User: The target is the MPN domain of eukaryotic translation initiation factor 3 subunit F-2 from Drosophila simulans: VFLKPLVLFQIIDAYDRRPKGDNQVMGTLLGRNKEDHIEITNCFTVPHKEHSENKRIDLDMTYASEVLELNMFAYPNERVLGWFCTGKSVSRSASLIHDYYVRECGERQPLHLLVDASLKNQRLSTRLYCAVEMG

The starting design is a 63-residue minibinder: MSEVLRKFIEYVKKKYGMDVSEDDIIKEEYYLDGERRYQYEAKGRVFILDENGNVLKEFKQIN

Computed backbone of the complex, before any changes:
């Protein structure tokens, strides 16, 4: 999997500009399947709500679907590849968000990009996950 | 050690041949739609289990 640097910069910028009270940013990954690899070429942020009592995150899936439709119209060579989130560990809401992106990715399993943009220990960390086929 | 955690360690050993120490597992518990979920991270993998220890979803780090 190849991640274009611009995508990473967009995620970091979105994290730095996130609304006060938000601990993270989330969004959709876009790109294309190449013959021998996947190329992540673009992204957009998706609004969410964080529930402090259980730390659950409600992603605005209507917004995600609407912006995706517009993006596919404007850039027909880009497809949904999965989703991203900033943070140190995979969100406890990942199961629900994954199921949404399964519907959007069609035949392939969605990728999940986790970016630790907090600069803890002055380190930028990217971790890329894929679903393991069950069964 | 909880029953779910024991089943998880056995599952990882059986499926991947890996011995995972309880101290090396990042553990979370939460409710999803009124059902308890266990999220365990070990060896570059994230697992989501139900109350019975069944693995519902698994993610693997690929970079």
């Amino acid at each position: 999997v190849f991640l274009k640097p611009l995508v990473l910069f967009q995620i970091i910028d979105a994290y730095d500009r996130r609304p006060k009270g938000d601990n993270q940013v989330m969004g959709t990954l876009l790109g294309r399947n190449k013959e021998d690899h996947i190329e992540i070429t673009n992204c957009f942020t998706v609004p969410h709500k964080e529930h402090s009592e259980n730390k659950r995150i409600d992603l605005d899936m209507t917004y995600a679907s609407e912006v995706l439709e517009l993006n596919m119209f404007a850039y027909p060579n880009e497809r949904v590849l999965g989703w991203f989130c900033t943070g140190k560990s995979v969100s406890r809401s990942a199961s629900l968000i994954h199921d949404y992106y399964v519907r959007e990715c069609g035949e392939r399993q969605p990728l999940h990009l986790l970016v630790d943009a907090s600069l803890k220990n002055q380190r930028l960390s990217t971790r890329l996950y894929c679903a393991v086929e069950m069964g | 050690m909880s029953e779910v955690l024991r089943k998880f360690i056995e599952y990882v050993k059986k499926k991947y041949g890996m011995d995972v120490s309880e101290d090396d597992i990042i553990k979370e518990e939460y409710y999803l739609d009124g059902e308890r979920r266990y999220q365990y991270e070990a060896k570059g993998r994230v697992f989501i289990l139900d109350e019975n220890g069944n693995v519902l979803k698994e993610f693997k780090q690929i970079n």

Where do they meet?

Expert: The binder's fourth strand and tail run along target residues Thr126 to Met134, pairing backbone to backbone. Its sheet also faces the target's loop around Val90 and Arg92 and the helix bearing Ser95 and His98. Every structure here, and every gain, loss or tie, is computed rather than measured.

User: With the starting design as parent, what do Q39M, A42V, G44N and Q61K do?

Expert: Predicted binding is much weaker. In the parent, binder Gln39 hydrogen-bonds to the backbone of target Val90, and binder Gln61 lies against target Arg127 and Tyr129, while positions 42 and 44 offer little contact. Methionine cannot donate that hydrogen bond, but the variant has no reliable placement on the target, so the cause stays open.

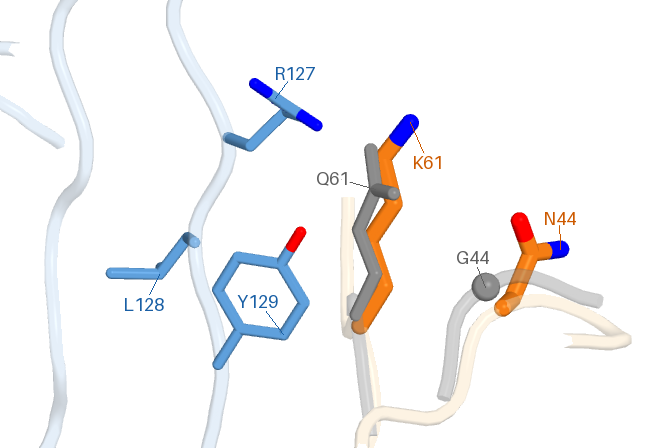
Binder swaps Q61K and G44N near target Arg127, Leu128 and Tyr129, with old side chains gray, new ones orange and target residues blue. Each close-up shows one of several predicted models, with close polar atoms joined by dashes; some don't hold up in repeat predictions, and the text doesn't count them.

User: What about Q39R, Q61K and I62P?

Expert: They bring a large predicted loss. Ile62, in the binder's tail, normally shares a backbone hydrogen bond with target Leu128 and rests on Leu128 and Cys130. Proline lacks a backbone NH and could disrupt this pairing, though the complex is too uncertain to confirm that, and two other swaps accompany it.

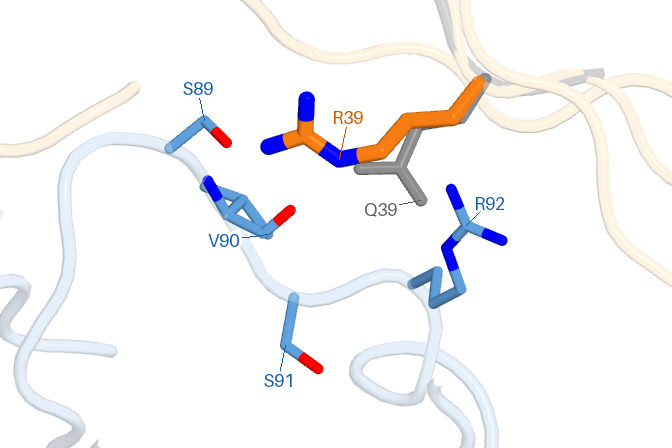
Binder swap Q39R, overlaid on the parent's pose, beside target Ser89 to Arg92.

User: And K15R, in the first helix?

Expert: Predicted binding is essentially unchanged, so the parent stays. Binder Lys15 only grazes target Val132, and arginine adds an equally faint touch on Glu133. The swap keeps the charge at the rim of the site.

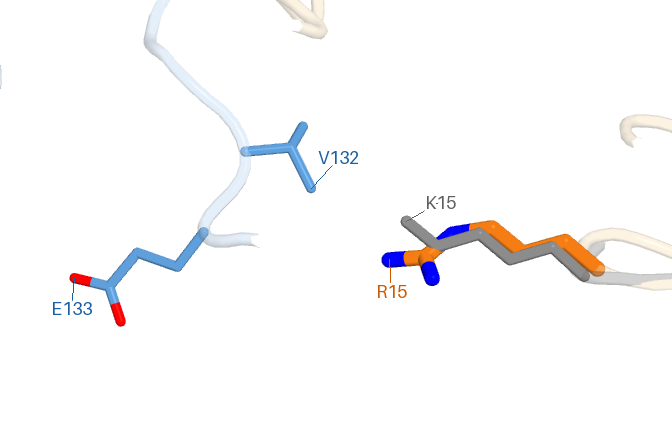
Binder swap K15R near target Val132 and Glu133.

User: How does I62N fare?

Expert: It comes out far behind in the prediction, with no dependable bound arrangement. This single swap shows that the side chain at binder position 62 matters. Asparagine can still make backbone hydrogen bonds, so the likely problem is putting a polar amide where isoleucine covers the target's nonpolar Leu128 and Cys130.

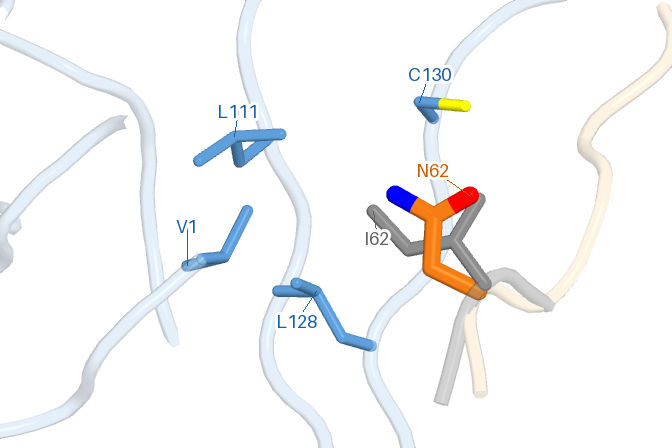
Binder swap I62N among target Val1, Leu111, Leu128 and Cys130.

User: What happens with Q39N, I48M, F59D and Q61R?

Expert: The set is predicted to weaken binding greatly. Binder Phe59, on the fourth strand, sits against target His98, Tyr129 and Ala131, whereas aspartate meets only Tyr129 and Cys130, plausibly a poor setting for a charge. The shorter Asn39 loses the bond to target Val90, and binder Lys57 loses its bonds to target Ser95 and Asp99. Binder Met48 still touches target Ser95, while Arg61 bonds to the backbone of target Thr126 and lies near the like-charged Arg127. No one swap can be blamed.

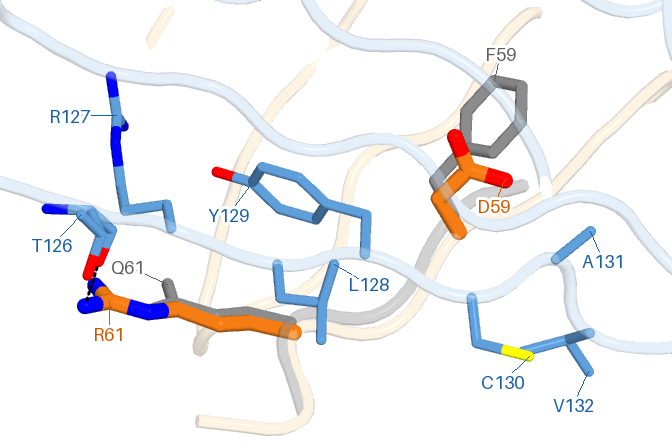
Binder swaps F59D and Q61R along target Thr126 to Val132.

User: And E29Y, L32F and I48R?

Expert: This variant is expected to be a much weaker binder. On the parent's first strand, Glu29 skims target Arg92 and Leu32 contacts target Leu96; on its third, Ile48 contacts target Ser95. Larger side chains might crowd this face, but without a trustworthy model of the complex, that is a guess.

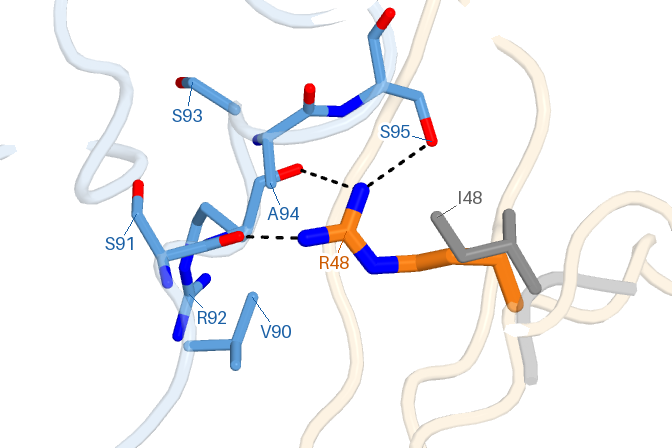
Binder swap I48R beside target Val90 to Ser95.

User: What do Y16P, E41M, E58Q and Q61I give?

Expert: A large predicted loss, with the binder's placement unresolved. Binder Glu41, on the second strand, has a salt bridge to target Arg127 and a hydrogen bond to Tyr129, which methionine cannot reproduce. Proline may also disturb the binder's first helix. Positions 58 and 61 both touch the target strand, so the effects cannot be separated.

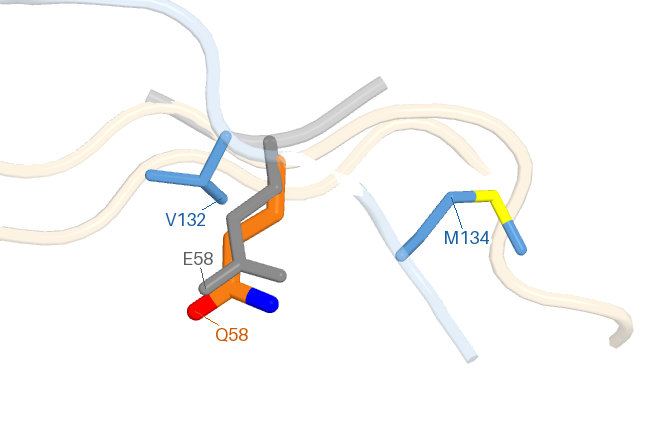
Binder swap E58Q near target Val132 and Met134.

User: How about L56V, on the fourth strand?

Expert: It comes out level in the prediction and is not kept. Binder Leu56 just brushes target Met134, and the shorter valine has no lasting contact, suggesting that this touch contributes little.

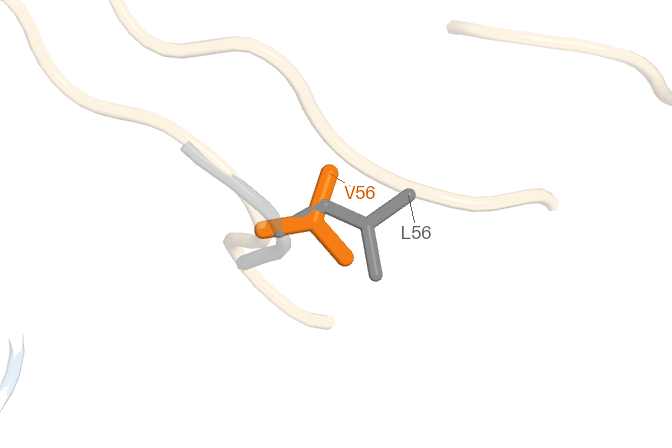
Binder swap L56V, with no target residue close enough to draw.

User: And F8H, E58Q, F59Y and Q61K?

Expert: Predicted binding is far weaker, and no clear bound structure emerges to explain it. Binder Phe8 has no regular contact with the target, so histidine there might act through the fold, while Tyr59 adds a hydroxyl within the interface. Q61K has now appeared in three large losses, but never alone.

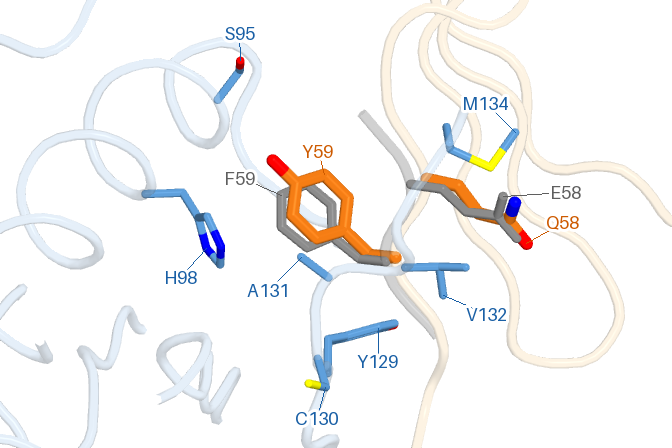
Binder swaps F59Y and E58Q near target His98, Tyr129, Ala131 and Val132.

User: What does K57R do?

Expert: It is predicted to strengthen binding, and the variant becomes the parent. On the binder's fourth strand, Lys57 hydrogen-bonds to target Ser95, leans on His98 and forms a salt bridge with Asp99. Arginine keeps the latter two contacts and moves its hydrogen bond to His98. Elsewhere, binder Asp33 gains a salt bridge to target Arg56 and Phe59 reaches target Ala94, while Ile48 leaves target Ser95. The benefit may come partly from this wider resettling.

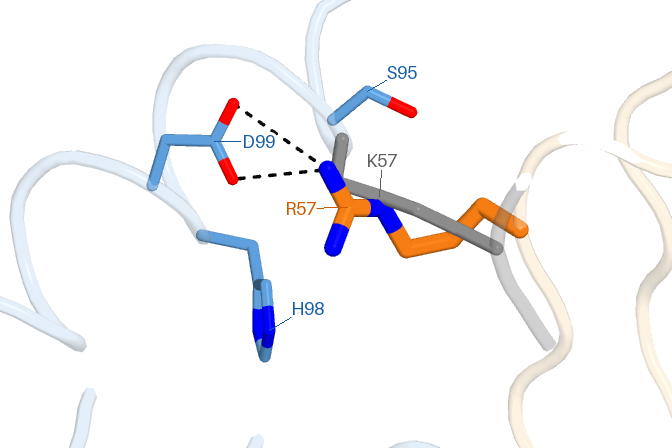
Binder swap K57R beside target Ser95, His98 and Asp99.

User: On that parent, what about R45E, E58Y and K60I?

Expert: They come out far behind in the prediction. Binder positions 58 and 60 keep their backbone bonds to target Val132 and Cys130, and Ile60 lies against both, but Tyr58 loses glutamate's packing on Val132. Glu45 gives up only a faint touch. Farther off, binder Tyr30 shifts from target Arg92 toward Ser95 and Leu96, and the binder loses its Asp33 salt bridge and Gln39 hydrogen bond. Intact strand pairing appears insufficient when the rest of the sheet sits differently.

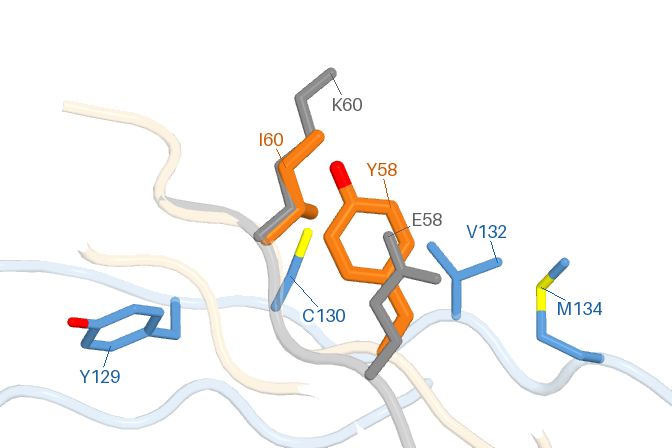
Binder swaps K60I and E58Y near target Tyr129, Cys130, Val132 and Met134.

User: And K15R, Y31E and E58Q?

Expert: The prediction is roughly a tie, and the parent stands. Binder Arg15 and Glu31 have no persistent target contact, and Gln58 keeps both the backbone bond and the packing with target Val132. Binder Tyr30 picks up a bond to the backbone of target Arg92. A negative charge at 58 seems dispensable, making E58Q a less likely cause of the earlier losses.

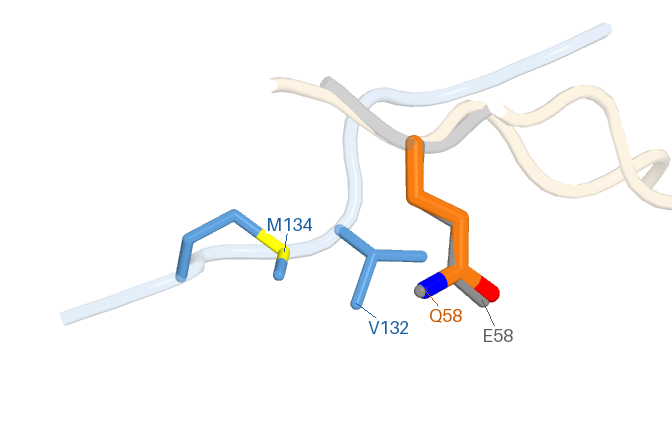
Binder swap E58Q beside target Val132 and Met134.

User: What comes of Y16N, E41S and Q61E?

Expert: They are predicted to weaken binding sharply. Binder Glu61 gains a salt bridge with target Arg127, but Ser41 gives one up, and Asn16 loses a marginal touch on target Val132. The binder's terminal Asn63 also loses its hydrogen bonds to the target backbone at Thr126 and Leu128, along with its contact with Arg127. The loosened tail may outweigh the new charge pair.

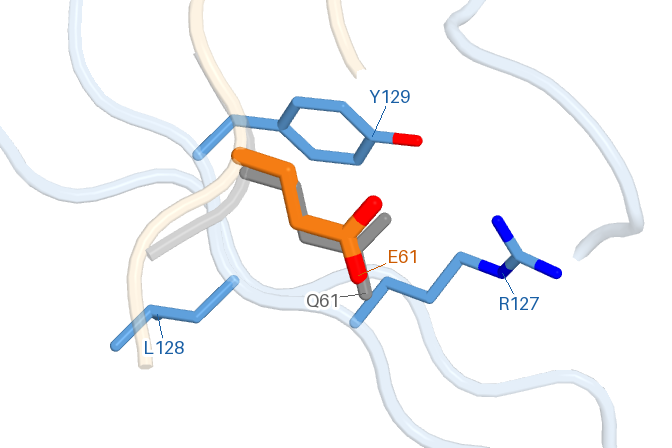
Binder swap Q61E near target Arg127, Leu128 and Tyr129.

User: How does a round with G44A, V55T, R57M and K60R go?

Expert: It yields a predicted gain, and all four swaps enter the parent. Binder Met57 trades arginine's hydrogen bond and salt bridge for packing against target Ser95 and His98, so a charge there is not essential. Binder Arg60 keeps its backbone bond to target Cys130 and now also packs against it. In the binder's loops, Thr55 still meets target Met134 and Ala44 makes no stable contact. Binder Phe59 shifts from target Ala94 and His98 toward Val90. Better packing could explain the result, though no swap is isolated.

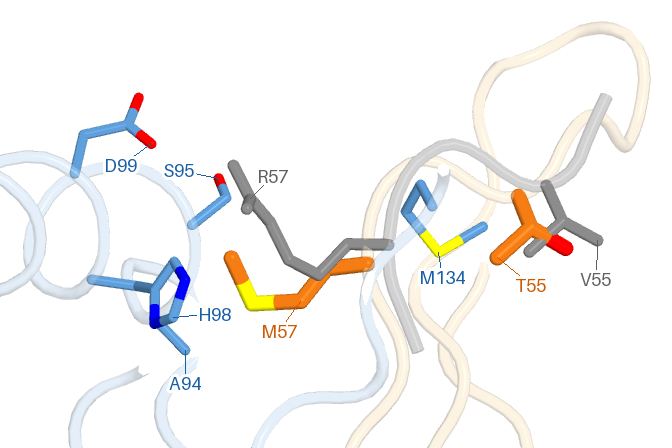
Binder swaps R57M and V55T near target Ser95, His98, Asp99 and Met134.

User: What does K15R do in this background?

Expert: It makes no appreciable difference to predicted binding and is left out. As before, the arginine only skims target Val132 and Glu133, without forming a salt bridge.

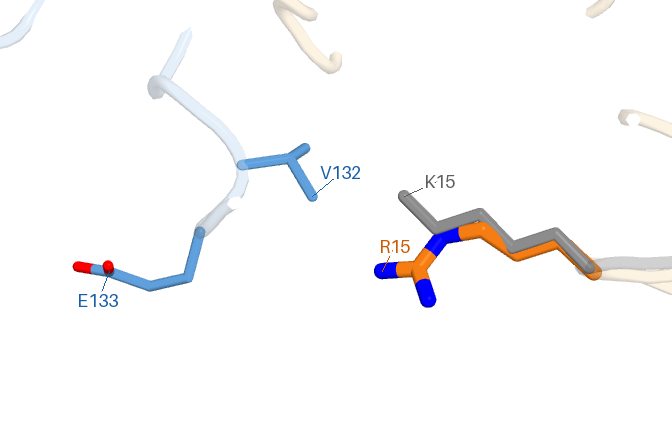
Binder swap K15R beside target Val132 and Glu133.

User: And Q39R, F59L and Q61R?

Expert: This variant is expected to be a stronger binder and becomes the parent. Binder Arg39 keeps the bond to the backbone of target Val90, packs against that residue and adds a hydrogen bond to Ser89. Binder Leu59 retains phenylalanine's contacts with target Val90, His112, Tyr129 and Ala131, so a ring seems unnecessary. Binder Arg61 stays on target Arg127 and Tyr129 despite the like charge, although Glu41 loses its salt bridge. Binder Tyr30 also bonds to the backbone of target Arg92, and Ile62 reaches target Tyr129. A firmer hold on the target loop may outweigh the electrostatic cost, but the credit belongs to the set.

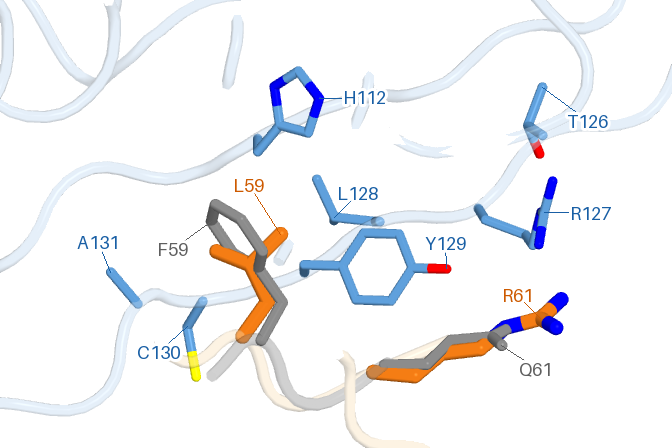
Binder swaps F59L and Q61R near target His112, Arg127, Tyr129 and Ala131.

User: Which design is best overall?

Expert: That latest parent, whose predicted binding is much stronger than the starting design's. It carries Q39R, G44A, V55T, K57M, F59L, K60R and Q61R: MSEVLRKFIEYVKKKYGMDVSEDDIIKEEYYLDGERRYRYEAKARVFILDENGNTLMELRRIN

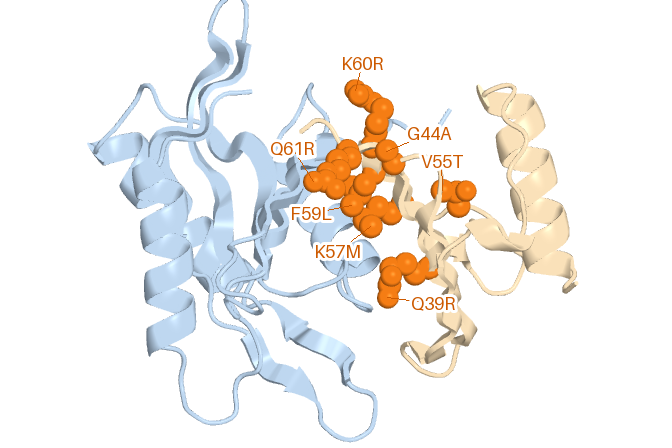
The final complex, with the target pale blue, the binder pale orange and side chains that differ from the start as orange spheres.

User: What does this target want from a binder?

Expert: The predictions favor a strand whose positions 58, 60 and 62 pair with the backbone of target Val132, Cys130 and Leu128, with binder Asn63 securing the end. They favor nonpolar side chains along it: isoleucine at 62, the best isolated case, and leucine or phenylalanine at 59. Position 57 suits a long side chain against target His98, either arginine or methionine. Position 58 accepts glutamate or glutamine, and arginine fits at 60 and 61.

Across the sheet, the favored designs reach the target's Val90 loop with a long hydrogen-bond donor at 39, and the best pairs binder Glu28 and Asp33 with target Arg92 and Arg56. Conservative swaps at binder positions 15 and 56 offer little.

The predictions argue most directly against asparagine at 62. Proline at 62, aspartate at 59, lysine at 61 and replacing Glu41 also warrant caution, though each appears only alongside other swaps.